Variants of a minibinder against RNA polymerase subunit Rpo4

The target is DNA-directed RNA polymerase subunit Rpo4 from Thermofilaceae.

Target sequence: MSSTLPRIINERNLTLAELREILEKEERVRELTNLERYTLEYARRFSKENDPQRARAKVEELIKTFDIPEDIAVQLVNLKPQDPGEIRLVFLPLSKVFSEEDYKRILEIVNSE

Starting binder sequence: SAAEDAAEIRILEEDGPRAPKARLRTELDPQGRRQRVLIFRYSDGVQTFVFRIPLATPDDDDQ

Modelled complex:
């Protein structure tokens, strides 16, 4: 009885660029529902780091360098902050304190080419 | 309408904690078959919705 439910074997947070890529691939093989199309349009509208591979690489670099949760790193890449104040807003849930050099390095990572 | 759509998009963008969030999940059914699912959390300012979007396409990054 308990084995009839799906088991979760992997899960990861997505950047908007990755979400867009996945849904564009779906659209190639089937019609999207209205909700799925809204989701795709949101990802297109609000993604600021548009290359999915670059977006993921930035997420991984942020996690590695600052030991922050994946969902926070994803928020930073999606937001593409231009100043430390925007980063502080993303960091509000964290109890960890970051230095001015940390903020400078974060800006360099999220805004790198 | 386009005006209502534009206002809705602006509200979602400015409402950080309620901004849509996406996760990619791999599930294993009891028969051992793998299913990739997007879990999408969306808020319209009144309610929060969590949607499960089964994917027909494979991910090139599968294990």
């Amino acid at each position: 009885m308990s084995s009839t439910l799906p088991r979760i074997i992997n899960e990861r947070n997505l950047t908007l660029a990755e979400l867009r890529e996945i849904l564009e691939k779906e659209e190639r093989v089937r019609e999207l529902t209205n909700l799925e199309r809204y989701t795709l349009e949101y990802a297109r509208r609000f993604s600021k780091e548009n290359d999915p591979q670059r977006a993921r690489a930035k997420v991984e670099e942020l996690i590695k360098t600052f030991d922050i949760p994946e969902d926070i790193a994803v928020q930073l890449v999606n937001l593409k902050p231009q100043d430390p104040g925007e980063i502080r807003l993303v960091f509000l849930p964290l109890s960890k304190v970051f230095s001015e050099e940390d903020y400078k390095r974060i800006l360099e990572i999220v805004n790198s080419e | 309408s386009a005006a209502e759509d534009a206002a809705e998009i602006r509200i979602l963008e400015e409402d950080g904690p309620r901004a849509p969030k996406a996760r990619l999940r791999t599930e294993l059914d009891p028969q051992g078959r793998r299913q990739r699912v997007l879990i999408f959390r969306y808020s319209d300012g009144v309610q929060t919705f969590v949607f499960r979007i089964p994917l027909a396409t494979p991910d090139d990054d599968d294990q």

All structures and binding outcomes described here are computed predictions, and none comes from an experiment.

Step 1 applies F40N+T57Y to the starting binder, the initial template. Binder F40 rests against target L19 and T39, while T57, in a loop, contacts target K25, E26 and V29 and hydrogen-bonds to E26. Predicted binding remains comparable, and the template is kept. N40 hydrogen-bonds to target T39, and Y57 keeps the backbone bond to target E26 but loses the side-chain one. These changes and new contacts elsewhere may offset one another.

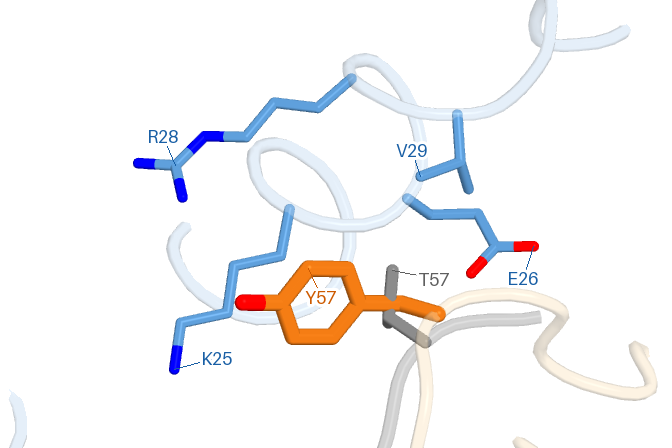
T57Y beside target K25, E26, R28 and V29, with the old side chain in gray, the new one in orange and target residues in blue. Throughout, dashed lines are the polar contacts of just the one model drawn; the discussion ignores those that don't recur across predictions.

Step 2 makes L24P in the binder's first strand, where L24 pairs its backbone with target R12 and leans on target L14. The resulting binder is predicted to grip far less firmly than the template and is dropped. No reliable bound arrangement emerges. Proline lacks an amide hydrogen and constrains the backbone, so it probably disrupts the strand pairing.

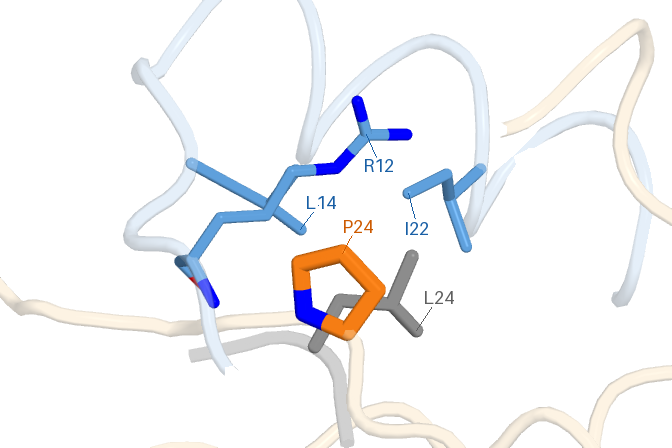
L24P with target R12, L14 and I22.

Step 3 makes D15G at a binder loop position with no consistent target contact. Predicted affinity is up, and this variant becomes the template. G15 only grazes target Q75, L79 and V90, so direct contacts explain little. Removing a charge or allowing the loop to turn more freely may help.

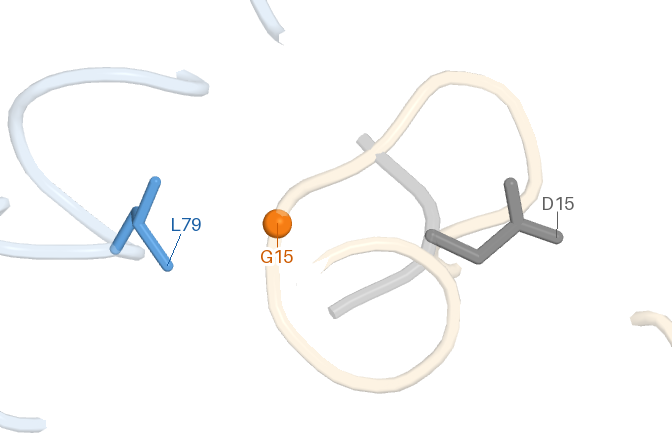
D15G near target L79, with the old binder overlaid on the new pose.

Step 4 tests E27K+L55M. Binder E27, in the first strand, touches target P6, and loop residue L55 lies against target I22 and E26. Modelled binding deteriorates, and neither edit is kept. K27 merely brushes target P6, R7 and I8, while M55 retains the leucine's partners. Binder L38, I53 and P54 each lose a contact, suggesting a looser fit that could stem from either edit.

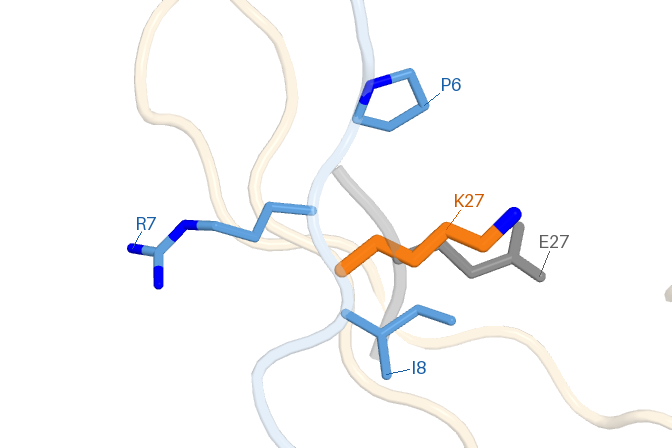
E27K with target P6, R7 and I8.

Step 5 makes A56G in the binder loop, where the alanine's backbone hydrogen-bonds to target E26. The edit yields a binder expected to hold the target less firmly, so A56 stays. G56 has no lasting target contact, and binder I53 parts from target T39. Glycine may leave this loop too mobile to maintain its hydrogen bond.

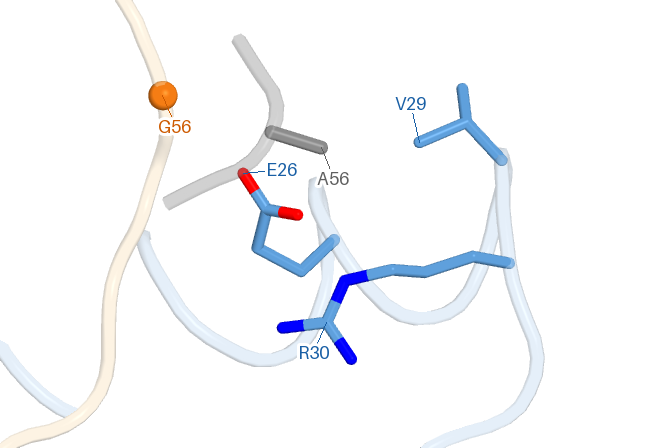
A56G with target E26, V29 and R30.

Step 6 places R25K+T26I in the first strand. Binder R25 contacts target I8 and forms a salt bridge with target E11, while T26 pairs its backbone with target I9 and N10 and rests on I9. Computed affinity is down, and the template stands. Both new residues preserve these interactions, and I26 adds packing against target N10, although binder I53 loses target T39. The local contacts do not explain the decline.

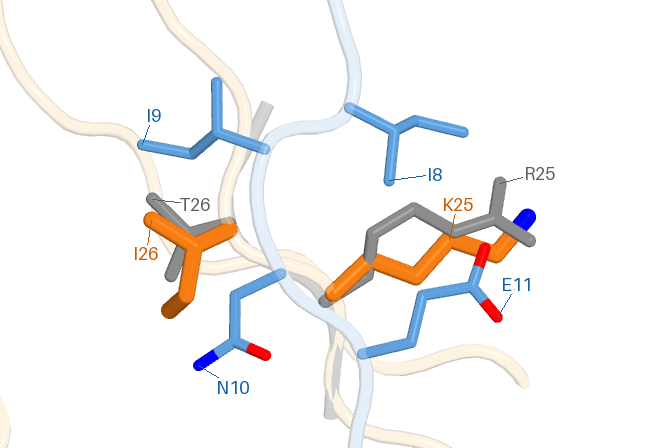
R25K+T26I with target I8, I9, N10 and E11.

Step 7 introduces E13W+A56K. Binder E13, in the helix, has no regular partner on the target, and A56 bonds through its backbone to target E26. Predicted binding stays comparable, and the edits are set aside. W13 makes a backbone hydrogen bond to target Y42, while K56 keeps the bond to target E26 and reaches target R30. That bond needs no particular side chain, which may explain why lysine is accommodated.

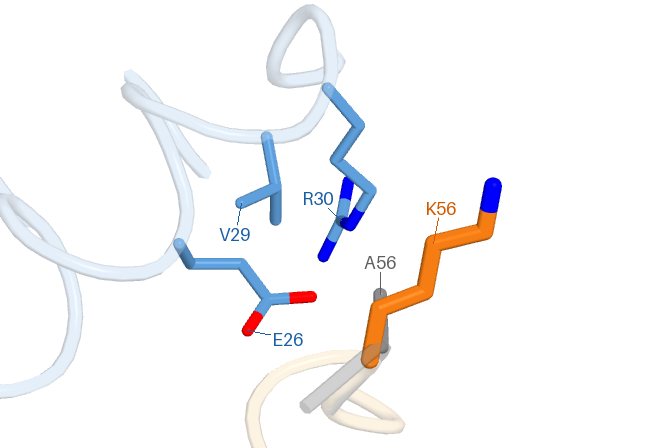
A56K with target E26, V29 and R30.

Step 8 combines T26I+F40L. Binder T26 runs alongside target I9 and N10, and F40, in the second strand, contacts target L19, T39 and Y42. The pair yields a binder predicted to grip more firmly, which becomes the template. I26 keeps the backbone pairing and adds packing against target N10, and L40 touches target T39. The binder also shifts, bringing its A22 against target L14 and its L24 against target I22. A strand-favoring isoleucine and a smaller nonpolar residue at 40 may together seat the sheet better, but neither edit is tested alone.

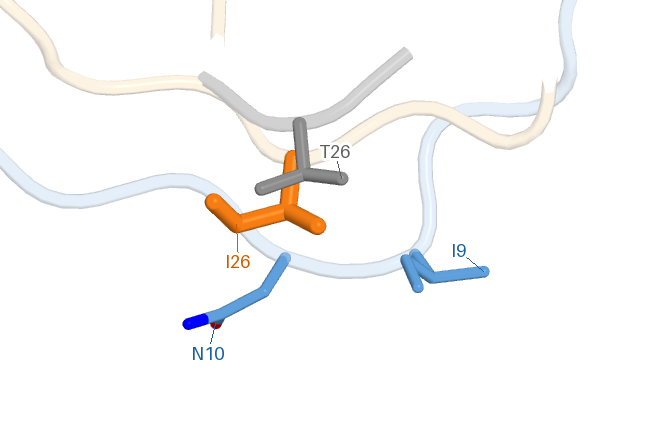
T26I with target I9 and N10.

Step 9 tests A22T+I26L. Binder A22 pairs its backbone with target L14 and touches target L14 and L19, while I26 pairs with and lies against target I9 and N10. Predicted affinity is flat, leaving the template unchanged. T22 reproduces the alanine's contacts, and L26 keeps its backbone bonds but gives up packing against target N10. The intact pairing probably accounts for the tolerance.

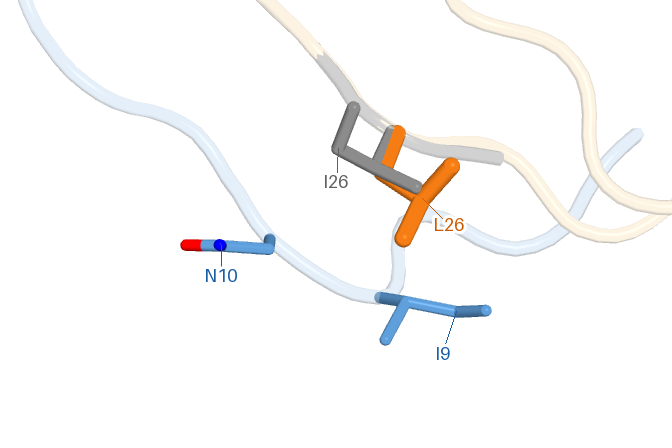
I26L with target I9 and N10.

Step 10 makes P17L at a binder loop position that has no stable contact with the target. Modelled binding remains comparable, and P17 is retained. L17 forms a backbone hydrogen bond to target Y38 and meets target F46. The added contacts may be offset by the loss of proline's rigidity.

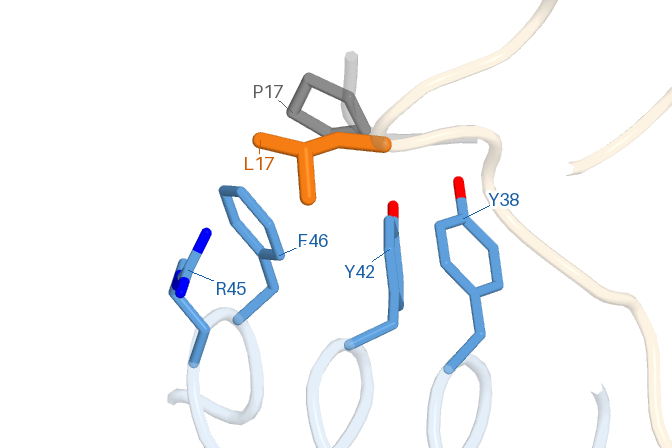
P17L with target Y38, Y42, R45 and F46.

Step 11 introduces R25F+A56W. Binder R25 contacts target I8 and pairs its charge with target E11, and the A56 backbone bonds to target E26. This binder is predicted to grip less firmly than the template and is discarded. F25 still touches both partners but cannot form the salt bridge, and binder R23 loses contact with target R12. W56 keeps the backbone bond and lies against target V29 and R30. The missing charge pair is a plausible cause, though the tryptophan's bulk may also matter.

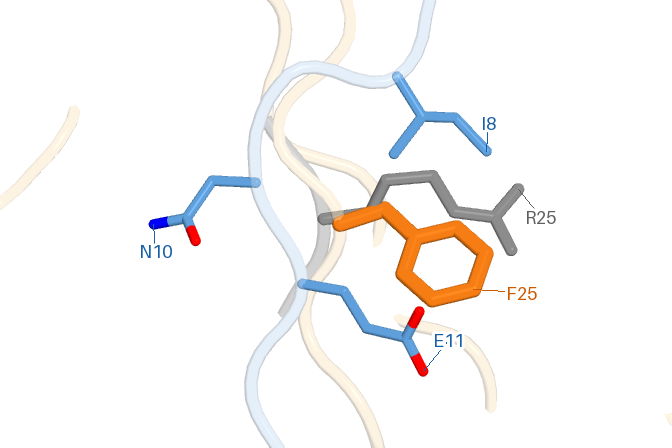
R25F with target I8, N10 and E11.

Step 12 makes F51R in the binder's third strand, where F51 sits against target L35. Computed affinity is level with the template, which is kept. R51 also contacts target L35, so its aliphatic stem can probably stand in for the aromatic ring.

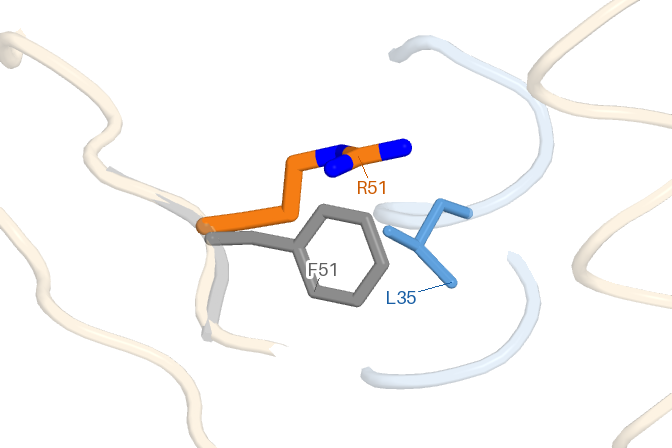
F51R with target L35.

Step 13 applies F51I+L55Y. Binder F51 touches target L35, and L55 touches target I22 and E26. Predicted binding deteriorates sharply, and both edits are dropped. The new residues keep the same partners, but binder T57 no longer packs against target E26. Tyrosine may be too large for the loop to settle on this target helix, although the contacts hardly explain so large a loss and F51I could contribute.

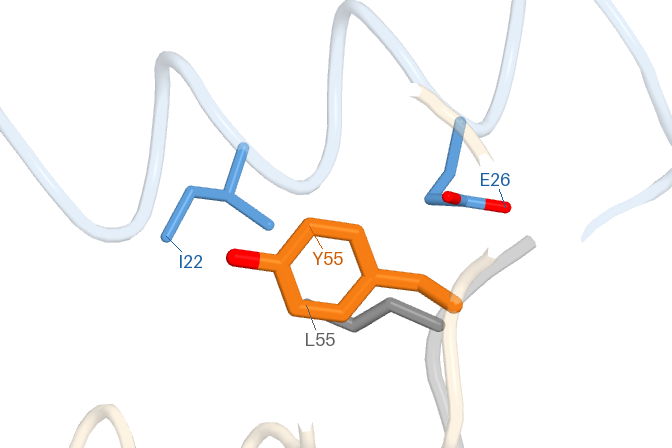
L55Y with target I22 and E26.

Step 14 tests E8I+P20M. Binder E8, in the helix, contacts target L35, and P20, in the first strand, contacts target Y42. The edits yield a binder expected to hold the target more firmly, and it becomes the template. Binder I8 stays on target L35, while M20 spans target L19, T39 and Y42. The binder helix gains contacts, its I9 and E13 with target Y38 and its L12 with target Y42, whereas binder L40 loses target T39 and binder Y42 loses target Y38. Fuller coverage of this largely nonpolar face probably explains the gain, which cannot be assigned to one edit.

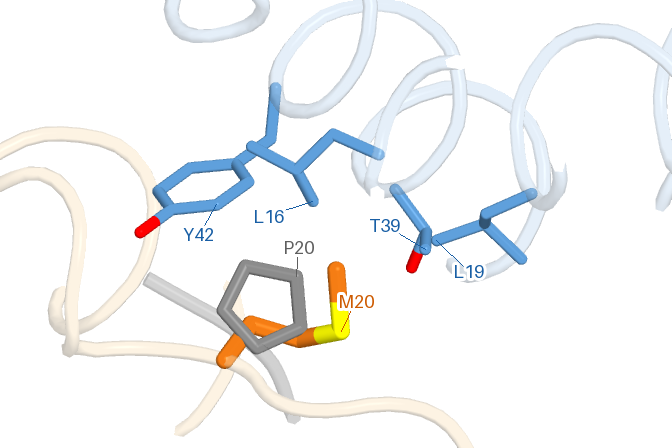
P20M with target L16, L19, T39 and Y42.

Step 15 introduces M20R+R25K. Binder M20 lies across target L19, T39 and Y42, and R25 contacts target I8 and forms the salt bridge with target E11. Predicted affinity is far down, so the template stands. R20 touches and hydrogen-bonds to target Y42 but leaves L19 and T39, and K25 keeps its packing without the salt bridge. Binder G16 and P17 also lose their backbone bonds to target Y42. A charge at the nonpolar patch and the broken ion pair may both be costly.

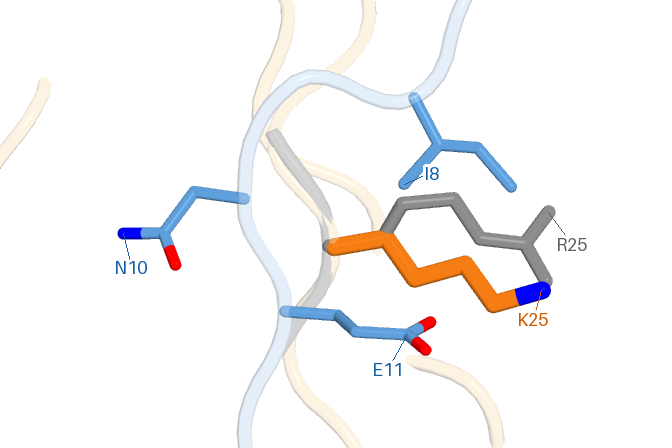
R25K with target I8, N10 and E11.

Step 16 makes L24V, at the binder residue that pairs with target R12 and leans on target L14. Computed binding remains comparable, and L24 is kept. V24 preserves both interactions, and binder L40 regains target T39. Valine suits a strand and, unlike proline, has an amide hydrogen, which suggests that the backbone matters more here than side-chain length.

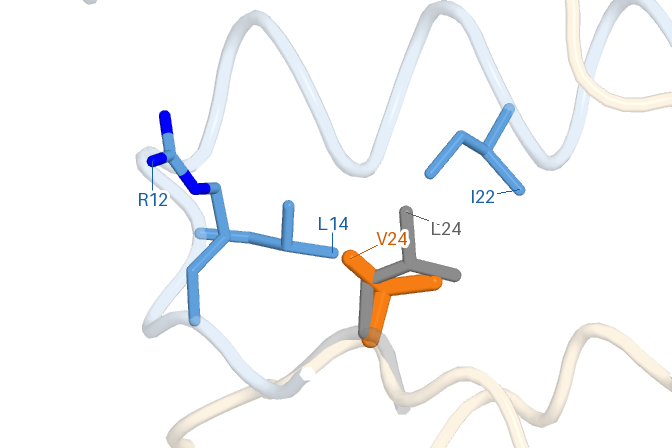
L24V with target R12, L14 and I22.

Step 17 makes R23W. Binder R23 lies along target E11, R12 and N13 and forms a salt bridge with E11. The variant is predicted to grip about as firmly as the template and is not carried forward. W23 covers the same residues without the salt bridge, and binder A22 gains a backbone hydrogen bond to target N13. This bond and the broad ring may make up for the lost charge.

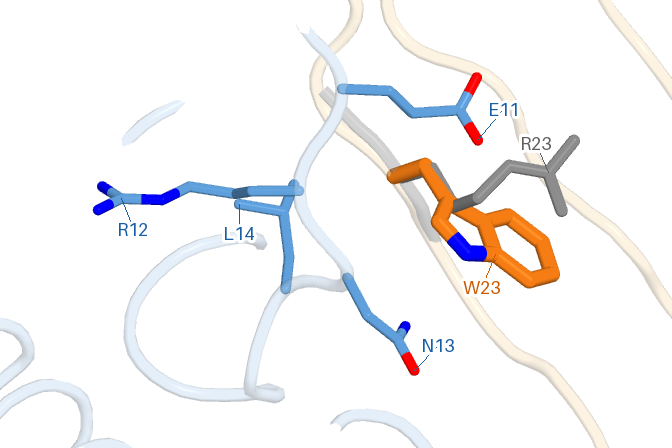
R23W with target E11, R12, N13 and L14.

Step 18 tests G15I+L28W. Binder G15 only skims target R45 and F46, while L28 pairs its backbone with target R7 and contacts target R7 and I9. Modelled affinity is down, and neither edit is kept. I15 finds no steady partner, and W28 retains the leucine's interactions. Elsewhere, binder E13, M20 and L40 lose contact with target Y38, T39 and L19, respectively. A branched residue at 15 may reshape the loop and disturb its neighbors, though an effect of W28 cannot be excluded.

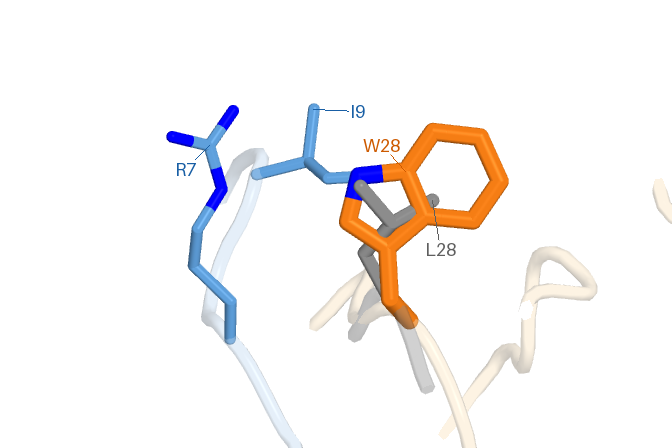
L28W with target R7 and I9.

The best design overall is the template from step 14. It carries E8I+D15G+P20M+T26I+F40L and is predicted to bind far better than the start, with a confidently modelled interface.

Final binder sequence: SAAEDAAIIRILEEGGPRAMKARLRIELDPQGRRQRVLILRYSDGVQTFVFRIPLATPDDDDQ

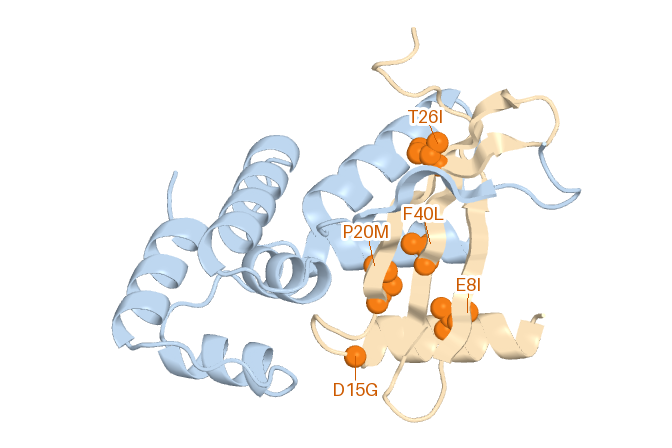
The whole final complex, with the target in pale blue, the binder in pale orange and side chains that differ from the start as orange spheres.

The predictions favor a binder whose first strand pairs with the target from R7 to L14, through the backbones of binder positions 22, 24, 26 and 28. Side chains here have some latitude: alanine or threonine at 22, leucine or valine at 24, and isoleucine or leucine at 26. Arginine is favored at binder position 25, facing target E11, since every variant replacing it fares worse, although each also carries a second edit. Binder position 23 accepts tryptophan as well as arginine.

On the helical face formed by target L19, L35, Y38, T39 and Y42, the predictions favor nonpolar binder side chains: isoleucine at 8 together with methionine at 20, and leucine at 40 in combination with isoleucine at 26. Either phenylalanine or arginine at binder position 51 covers target L35. The binder loops differ in their needs, with glycine preferred at 15, and L55, A56 and T57 serving well against the target helix that bears I22 and E26.

The clearest things to avoid in the binder are proline at 24 and glycine at 56. Arginine at 20 and tyrosine at 55 each belong to a pair of edits with a large predicted loss, and E27K+L55M and G15I+L28W are also disfavored. Extra contacts from larger side chains at binder positions 13, 17 and 56 bring no predicted gain in the variants tried.